A nanobody against a helical surface of YdfA

The surface that this nanobody (VHH) covers on YdfA, a protein from Enterobacterales, is almost entirely helical, with leucines and other nonpolar side chains lying among charged ones.

The target sequence, which may be a single domain of the protein, is: MDEKEVNFSLSYEQLTRIAEERIRECNLDKNGYLYGRELEKASALLLFWHRLAISGYTRVTGNERVEADLARLKALIVGKEV

The starting nanobody is: QWQLVESGGGLVQAGGSLRLSCTASGFTSGNYVMGWYRQTAGNEREWVAFILPEELTVYADSVKGRFTISRDNAKNTVYLQMNSLKPEDTAVYYCAAYVMTGGRLGDYWGQGTPVTVSS

Backbone model:
Amino acid sequence: MDEKEVNFSLSYEQLTRIAEERIRECNLDKNGYLYGRELEKASALLLFWHRLAISGYTRVTGNERVEADLARLKALIVGKEV
Amino acid sequence: QWQLVESGGGLVQAGGSLRLSCTASGFTSGNYVMGWYRQTAGNEREWVAFILPEELTVYADSVKGRFTISRDNAKNTVYLQMNSLKPEDTAVYYCAAYVMTGGRLGDYWGQGTPVTVSS
Repeated sequence: MDEKEVNFSLSYEQLTRIAEERIRECNLDKNGYLYGRELEKASALLLFWHRLAISGYTRVTGNERVEADLARLKALIVGKEV
Repeated sequence: QWQLVESGGGLVQAGGSLRLSCTASGFTSGNYVMGWYRQTAGNEREWVAFILPEELTVYADSVKGRFTISRDNAKNTVYLQMNSLKPEDTAVYYCAAYVMTGGRLGDYWGQGTPVTVSS
């Protein structure tokens, strides 16, 4: 009996949208003592998304789209960088 | 087993500076959130600054431009440089770390280091 690797596909846009939805569900209200826990949840989602994104785009160093979306998603978590 | 040890608190005049340190032991990865809360008598702890993976930092509005958080991964240490200190910065400062292990989020706290800013 052969077991084969199961292949599936998500577009880059679907992957990024799903990650963004999960990040937006974190309570980043900056209110109370739980803010650090919500930051960790959002950060973990961002890191996971980024790992998947660069794995799917690994043939192109410095991909501007991934870099732009990374910056945009970072801003959802901590606000715009200065 | 994670353990956080704070240092660097003390008494300082308004306008002065202090540098708090928080050394973590038991952490084997740089993929964690660390930062600082502070607490004044009769109030809940309030967040001050956090440093996240990918060199992200966030500051409470009351400390932006005066406080700087940084990390030395070789020493597993997070620093809070506090400049232009004001009497309202007087509090017990707590180091906190949030670490995802096995799909579960753990939070860890230091014992606190008191900071007093006199006028």

Residues are numbered sequentially along each chain, not by an antibody convention. Every structure and binding outcome described here comes from computation rather than experiment. Each variant is made from, and compared with, the best design so far, called the baseline.

1. Following mutation of leucine 105 to arginine, the nanobody is predicted to bind more strongly. In CDR3, the leucine rests against target Arg37 and Glu40, whereas the arginine touches only Arg37 and brings two positive charges together. These contacts do not explain the gain, but Arg105 enters the baseline.

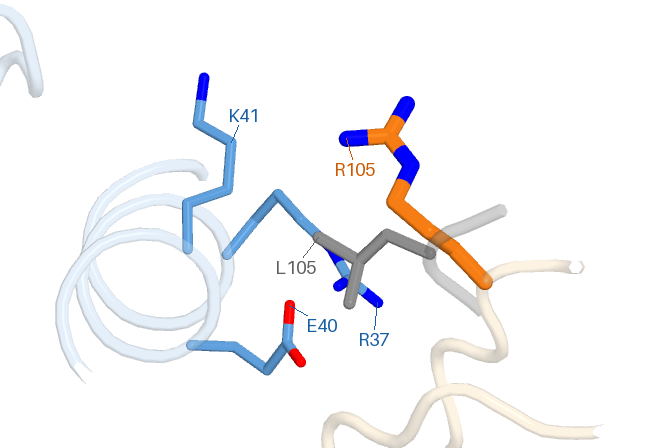
Leucine 105 to arginine beside target Arg37, Glu40 and Lys41, with the old side chain gray, the new one orange and target residues blue. These views use one predicted model apiece and draw its polar contacts as dashes; the text goes by what most predictions agree on, which may be fewer bonds.

2. The valine 58 to tyrosine variant performs far worse than the baseline in the prediction. Val58, in CDR2, lies against target Tyr35. The variant cannot be placed reliably on the target, so crowding by the larger ring is only an inference, and valine stays.

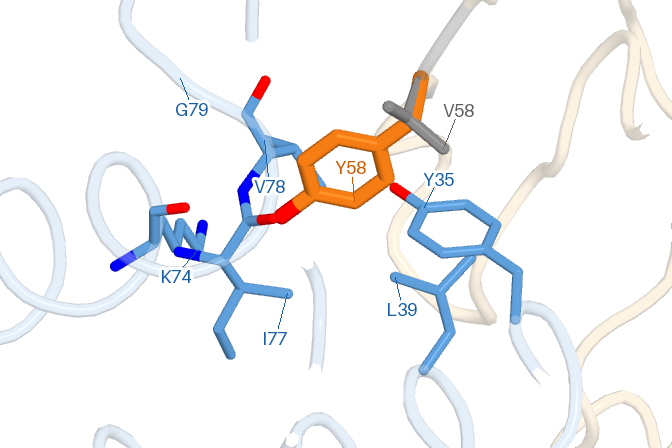
Valine 58 to tyrosine, laid onto the earlier design's pose, near target Tyr35, Leu39 and Val78.

3. The computed affinity of the valine 58 to tryptophan variant comes out far behind the baseline. Where valine meets target Tyr35, tryptophan yields no dependable binding arrangement and is dropped. The two aromatic substitutions together suggest that space here is limited.

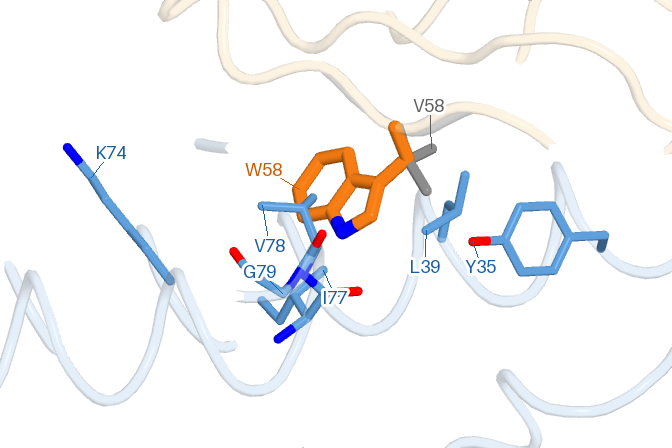
Valine 58 to tryptophan, superimposed on the earlier design's pose, near target Tyr35, Ile77 and Val78.

4. After mutation of tyrosine 98 to phenylalanine and arginine 105 to proline, predicted affinity is about the same. Within CDR3, residue 98 keeps target Gly36 and Arg37 but leaves Glu40, while proline removes the like-charge pairing with Arg37 and makes no lasting contact. Binder Val33 and Met100 gain contacts with Glu40, and binder Tyr37 loses its hydrogen bond to the Gly36 backbone. Gains and losses may cancel, and neither mutation is carried forward.

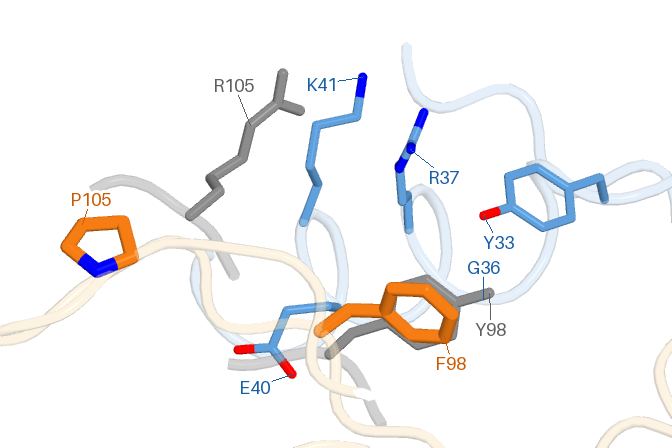
Tyrosine 98 to phenylalanine and arginine 105 to proline, with target Gly36, Arg37 and Glu40.

5. With arginine 105 changed to tryptophan, the binder is expected to bind much less tightly. Arginine lies against target Arg37, but the tryptophan variant has no trustworthy modelled position. The rigid indole may be hard to accommodate, and the baseline stands.

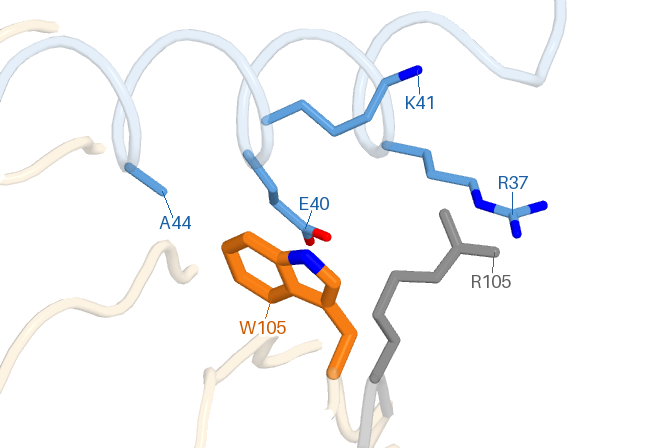
Arginine 105 to tryptophan near target Arg37, Glu40, Lys41 and Ala44.

6. Following mutation of glutamate 54 to phenylalanine and arginine 105 to leucine, predicted binding is stronger. Glu54, in CDR2, touches target Leu47 and forms a salt bridge with Lys74; phenylalanine instead spans Leu46, Leu47, His50, Leu70 and Lys74, a largely nonpolar patch suited to a ring. Leu105 removes the like-charge pairing and lies along target Arg37, Glu40 and Lys41. The backbone of binder Val33 also gains a hydrogen bond to Glu40. This comparison cannot apportion the credit, and both mutations join the baseline.

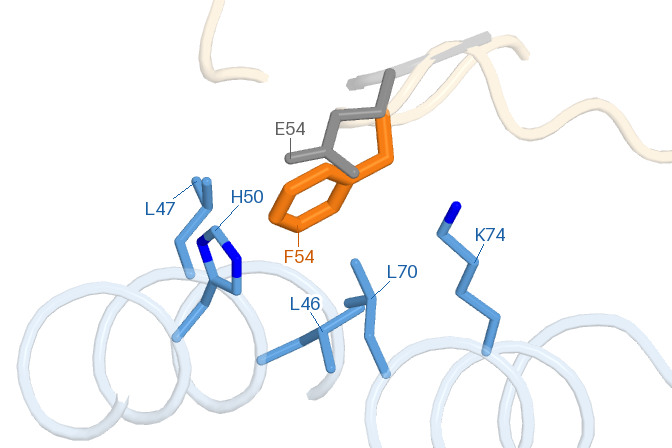
Glutamate 54 to phenylalanine among target Leu46, Leu47, His50, Leu70 and Lys74.

7. The proline 53 to leucine variant is predicted to perform worse than the baseline. Proline touches target Ser43 and Leu47, whereas leucine reaches only Leu47. Proline also restricts the backbone, which may help to shape CDR2, and it is retained.

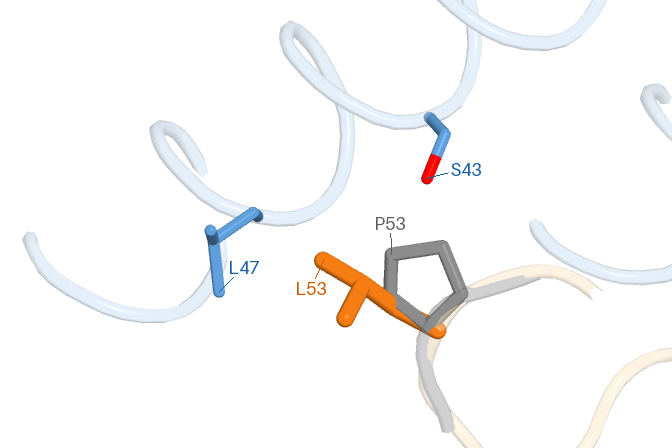
Proline 53 to leucine beside target Ser43 and Leu47.

8. The modelled affinity of the leucine 56 to threonine variant comes out roughly even with the baseline. The shorter CDR2 side chain keeps target Val78 but loses Lys74, which gains a hydrogen bond with the backbone of binder Phe54. One interaction may compensate for the other, and Leu56 remains.

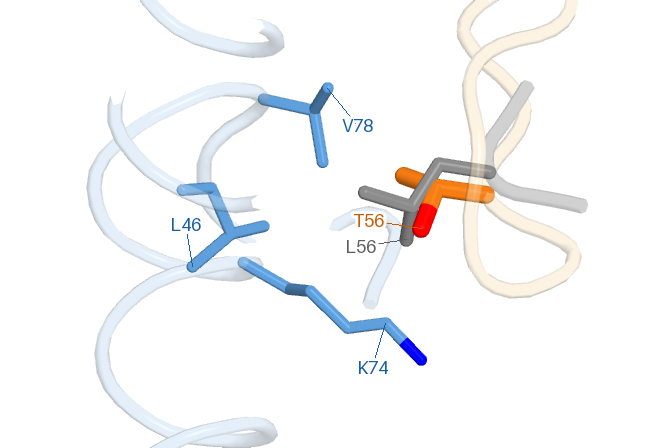
Leucine 56 to threonine with target Leu46, Lys74 and Val78.

9. After mutation of tyrosine 98 to phenylalanine alone, predicted affinity is higher. Both rings cover target Gly36, Arg37 and Glu40. Elsewhere, binder Tyr32 and Asp107 settle against Glu40 and Arg37 respectively, while binder Tyr37 loses contacts with target Tyr33 and Gly36. Removing the hydroxyl may spare the cost of burying a polar group without a partner. Phe98 is carried forward.

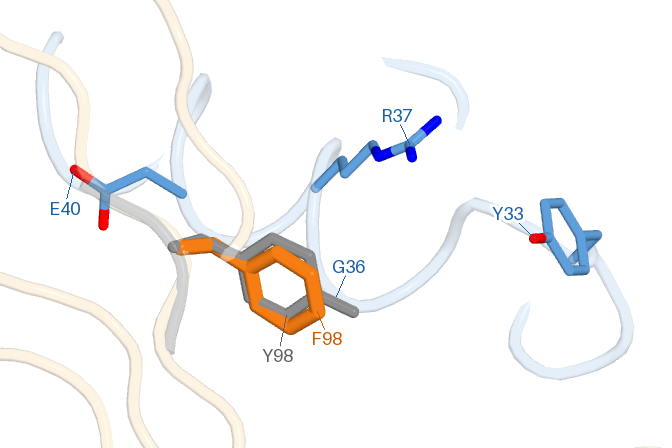
Tyrosine 98 to phenylalanine near target Tyr33, Gly36, Arg37 and Glu40.

10. With valine 33 changed to isoleucine, the binder is expected to bind far less tightly. Either CDR1 residue touches target Leu39 and Glu40 and makes a backbone hydrogen bond to Glu40, so the local contacts do not explain the drop. The added carbon may displace neighbours, since binder Tyr32 leaves Glu40 and binder Leu105 leaves target Lys41. Valine is kept.

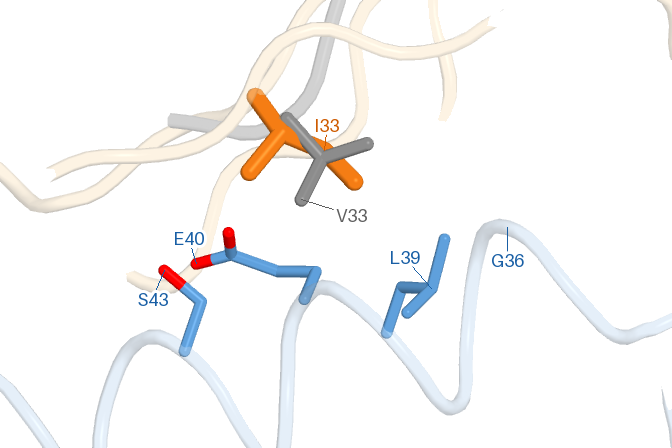
Valine 33 to isoleucine beside target Gly36, Leu39, Glu40 and Ser43.

11. Following mutation of valine 58 to alanine, the nanobody is predicted to bind about as strongly as before. Valine contacts target Val78 in this baseline, while alanine only grazes Tyr35. Binder Leu52 now reaches Val78, perhaps making up the difference. The baseline is unchanged.

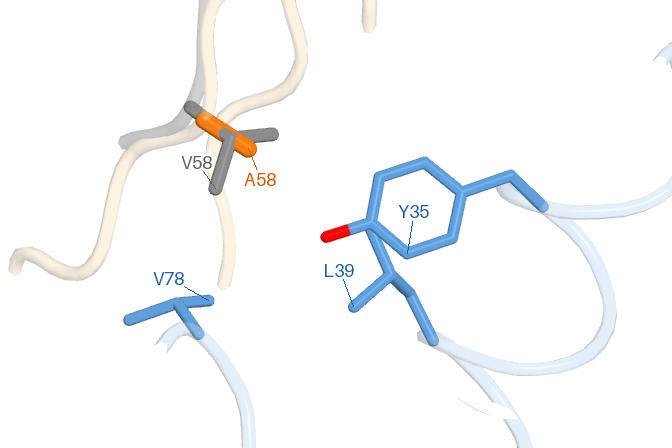
Valine 58 to alanine with target Tyr35, Leu39 and Val78.

12. The variant combining phenylalanine 50 to valine with valine 99 to histidine performs far worse than the baseline in the computation. Phe50, in CDR2, covers target Tyr35, Gly36 and Leu39, of which valine retains only Leu39. Residue 99, in CDR3, merely brushes target Glu40 in either form. Loss of the ring is the likelier cause, although the mutations are not tested separately, and both are discarded.

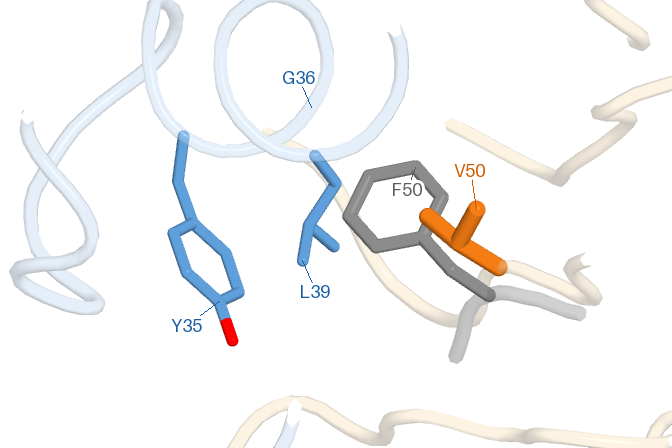
Phenylalanine 50 to valine near target Tyr35, Gly36 and Leu39.

13. The predicted affinity of the tyrosine 32 to asparagine variant comes out about level with the baseline. This CDR1 position trades ring contact with target Glu40 for a hydrogen bond to it. Either interaction appears adequate, and Tyr32 stays.

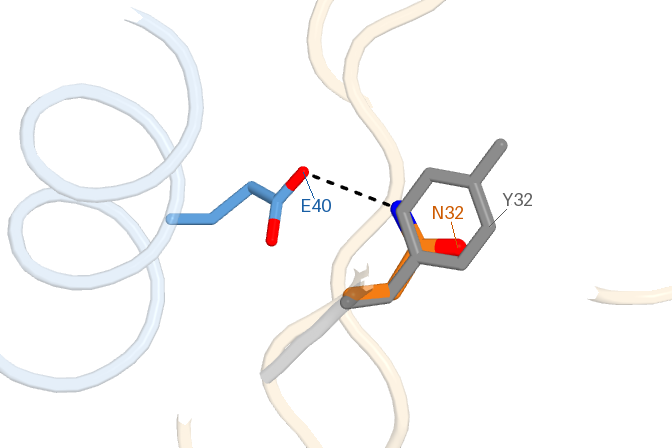
Tyrosine 32 to asparagine beside target Glu40.

14. After mutation of phenylalanine 98 to tryptophan, computed affinity is lower. Tryptophan still covers target Gly36, Arg37 and Glu40, but Glu40 loses its contacts with binder Tyr32 and Met100, including a hydrogen bond to the Met100 backbone. The larger ring probably disturbs this network, and Phe98 is retained.

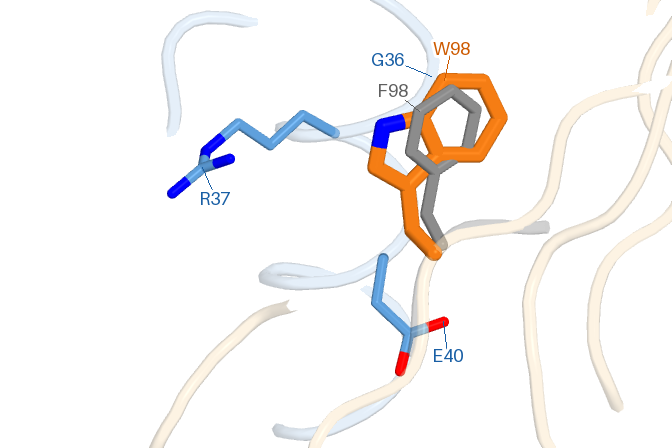
Phenylalanine 98 to tryptophan with target Gly36, Arg37 and Glu40.

15. With phenylalanine 54 returned to glutamate, the binder is expected to bind less tightly. The salt bridge to target Lys74 forms again, but the side chain loses Leu46, Leu47, His50 and Leu70. This isolates position 54 and suggests that covering the nonpolar patch is worth more than the charge pair. Phe54 remains.

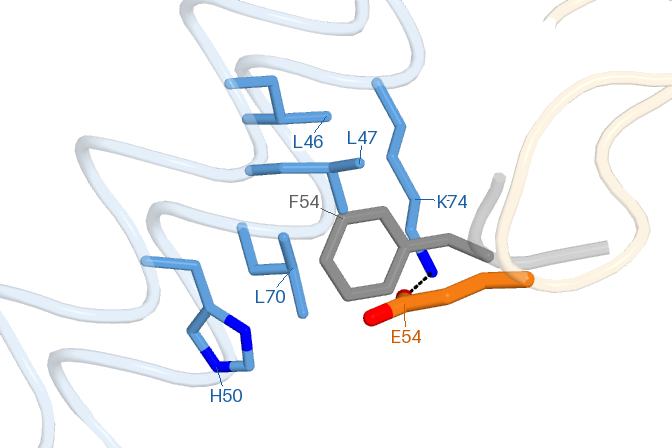
Phenylalanine 54 to glutamate among target Leu46, Leu47, His50, Leu70 and Lys74.

16. Following mutation of valine 58 to tryptophan in the present baseline, predicted binding is far weaker. Valine touches only target Val78, whereas tryptophan also reaches Lys30, Tyr35, Gly79 and Lys80 and hydrogen bonds to Tyr35. However, binder Tyr32, Leu52 and Asp107 lose their packing against target Glu40, Leu39 and Arg37 respectively. The bulky ring seems to gain local contacts at the expense of the wider fit, so valine stays.

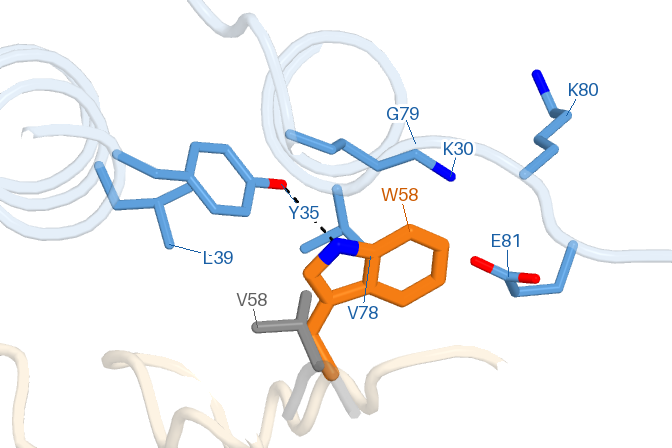
Valine 58 to tryptophan near target Lys30, Tyr35, Val78, Gly79 and Lys80.

The best design overall is variant 9, which differs from the start by glutamate 54 to phenylalanine and tyrosine 98 to phenylalanine. Its predicted binding is far better than that of the starting nanobody, and its interface is modelled with moderate confidence.

Its sequence is: QWQLVESGGGLVQAGGSLRLSCTASGFTSGNYVMGWYRQTAGNEREWVAFILPFELTVYADSVKGRFTISRDNAKNTVYLQMNSLKPEDTAVYYCAAFVMTGGRLGDYWGQGTPVTVSS

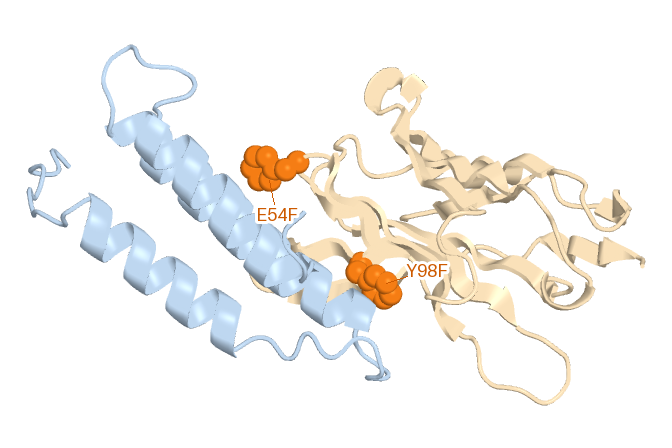
The whole final complex, with the target pale blue, the binder pale orange and the side chains that differ from the start shown as orange spheres.

Against this surface, the predictions favor phenylalanine at two binder positions: 54, on the patch around target Leu46, Leu47 and Leu70, and 98, over target Gly36, Arg37 and Glu40. They also favor keeping binder Pro53, Val33 and probably Phe50, along with the backbone hydrogen bonds from Val33 and Met100 to target Glu40. Binder position 58 suits a small side chain such as valine or alanine, while 32 tolerates asparagine and 56 threonine. Position 105 is less settled: the best design carries leucine, yet arginine comes out ahead in the only direct comparison.

The predictions argue against glutamate at binder position 54 and against extra bulk where the fit appears close: isoleucine at 33, leucine at 53, tyrosine or tryptophan at 58, and tryptophan at 98 or 105.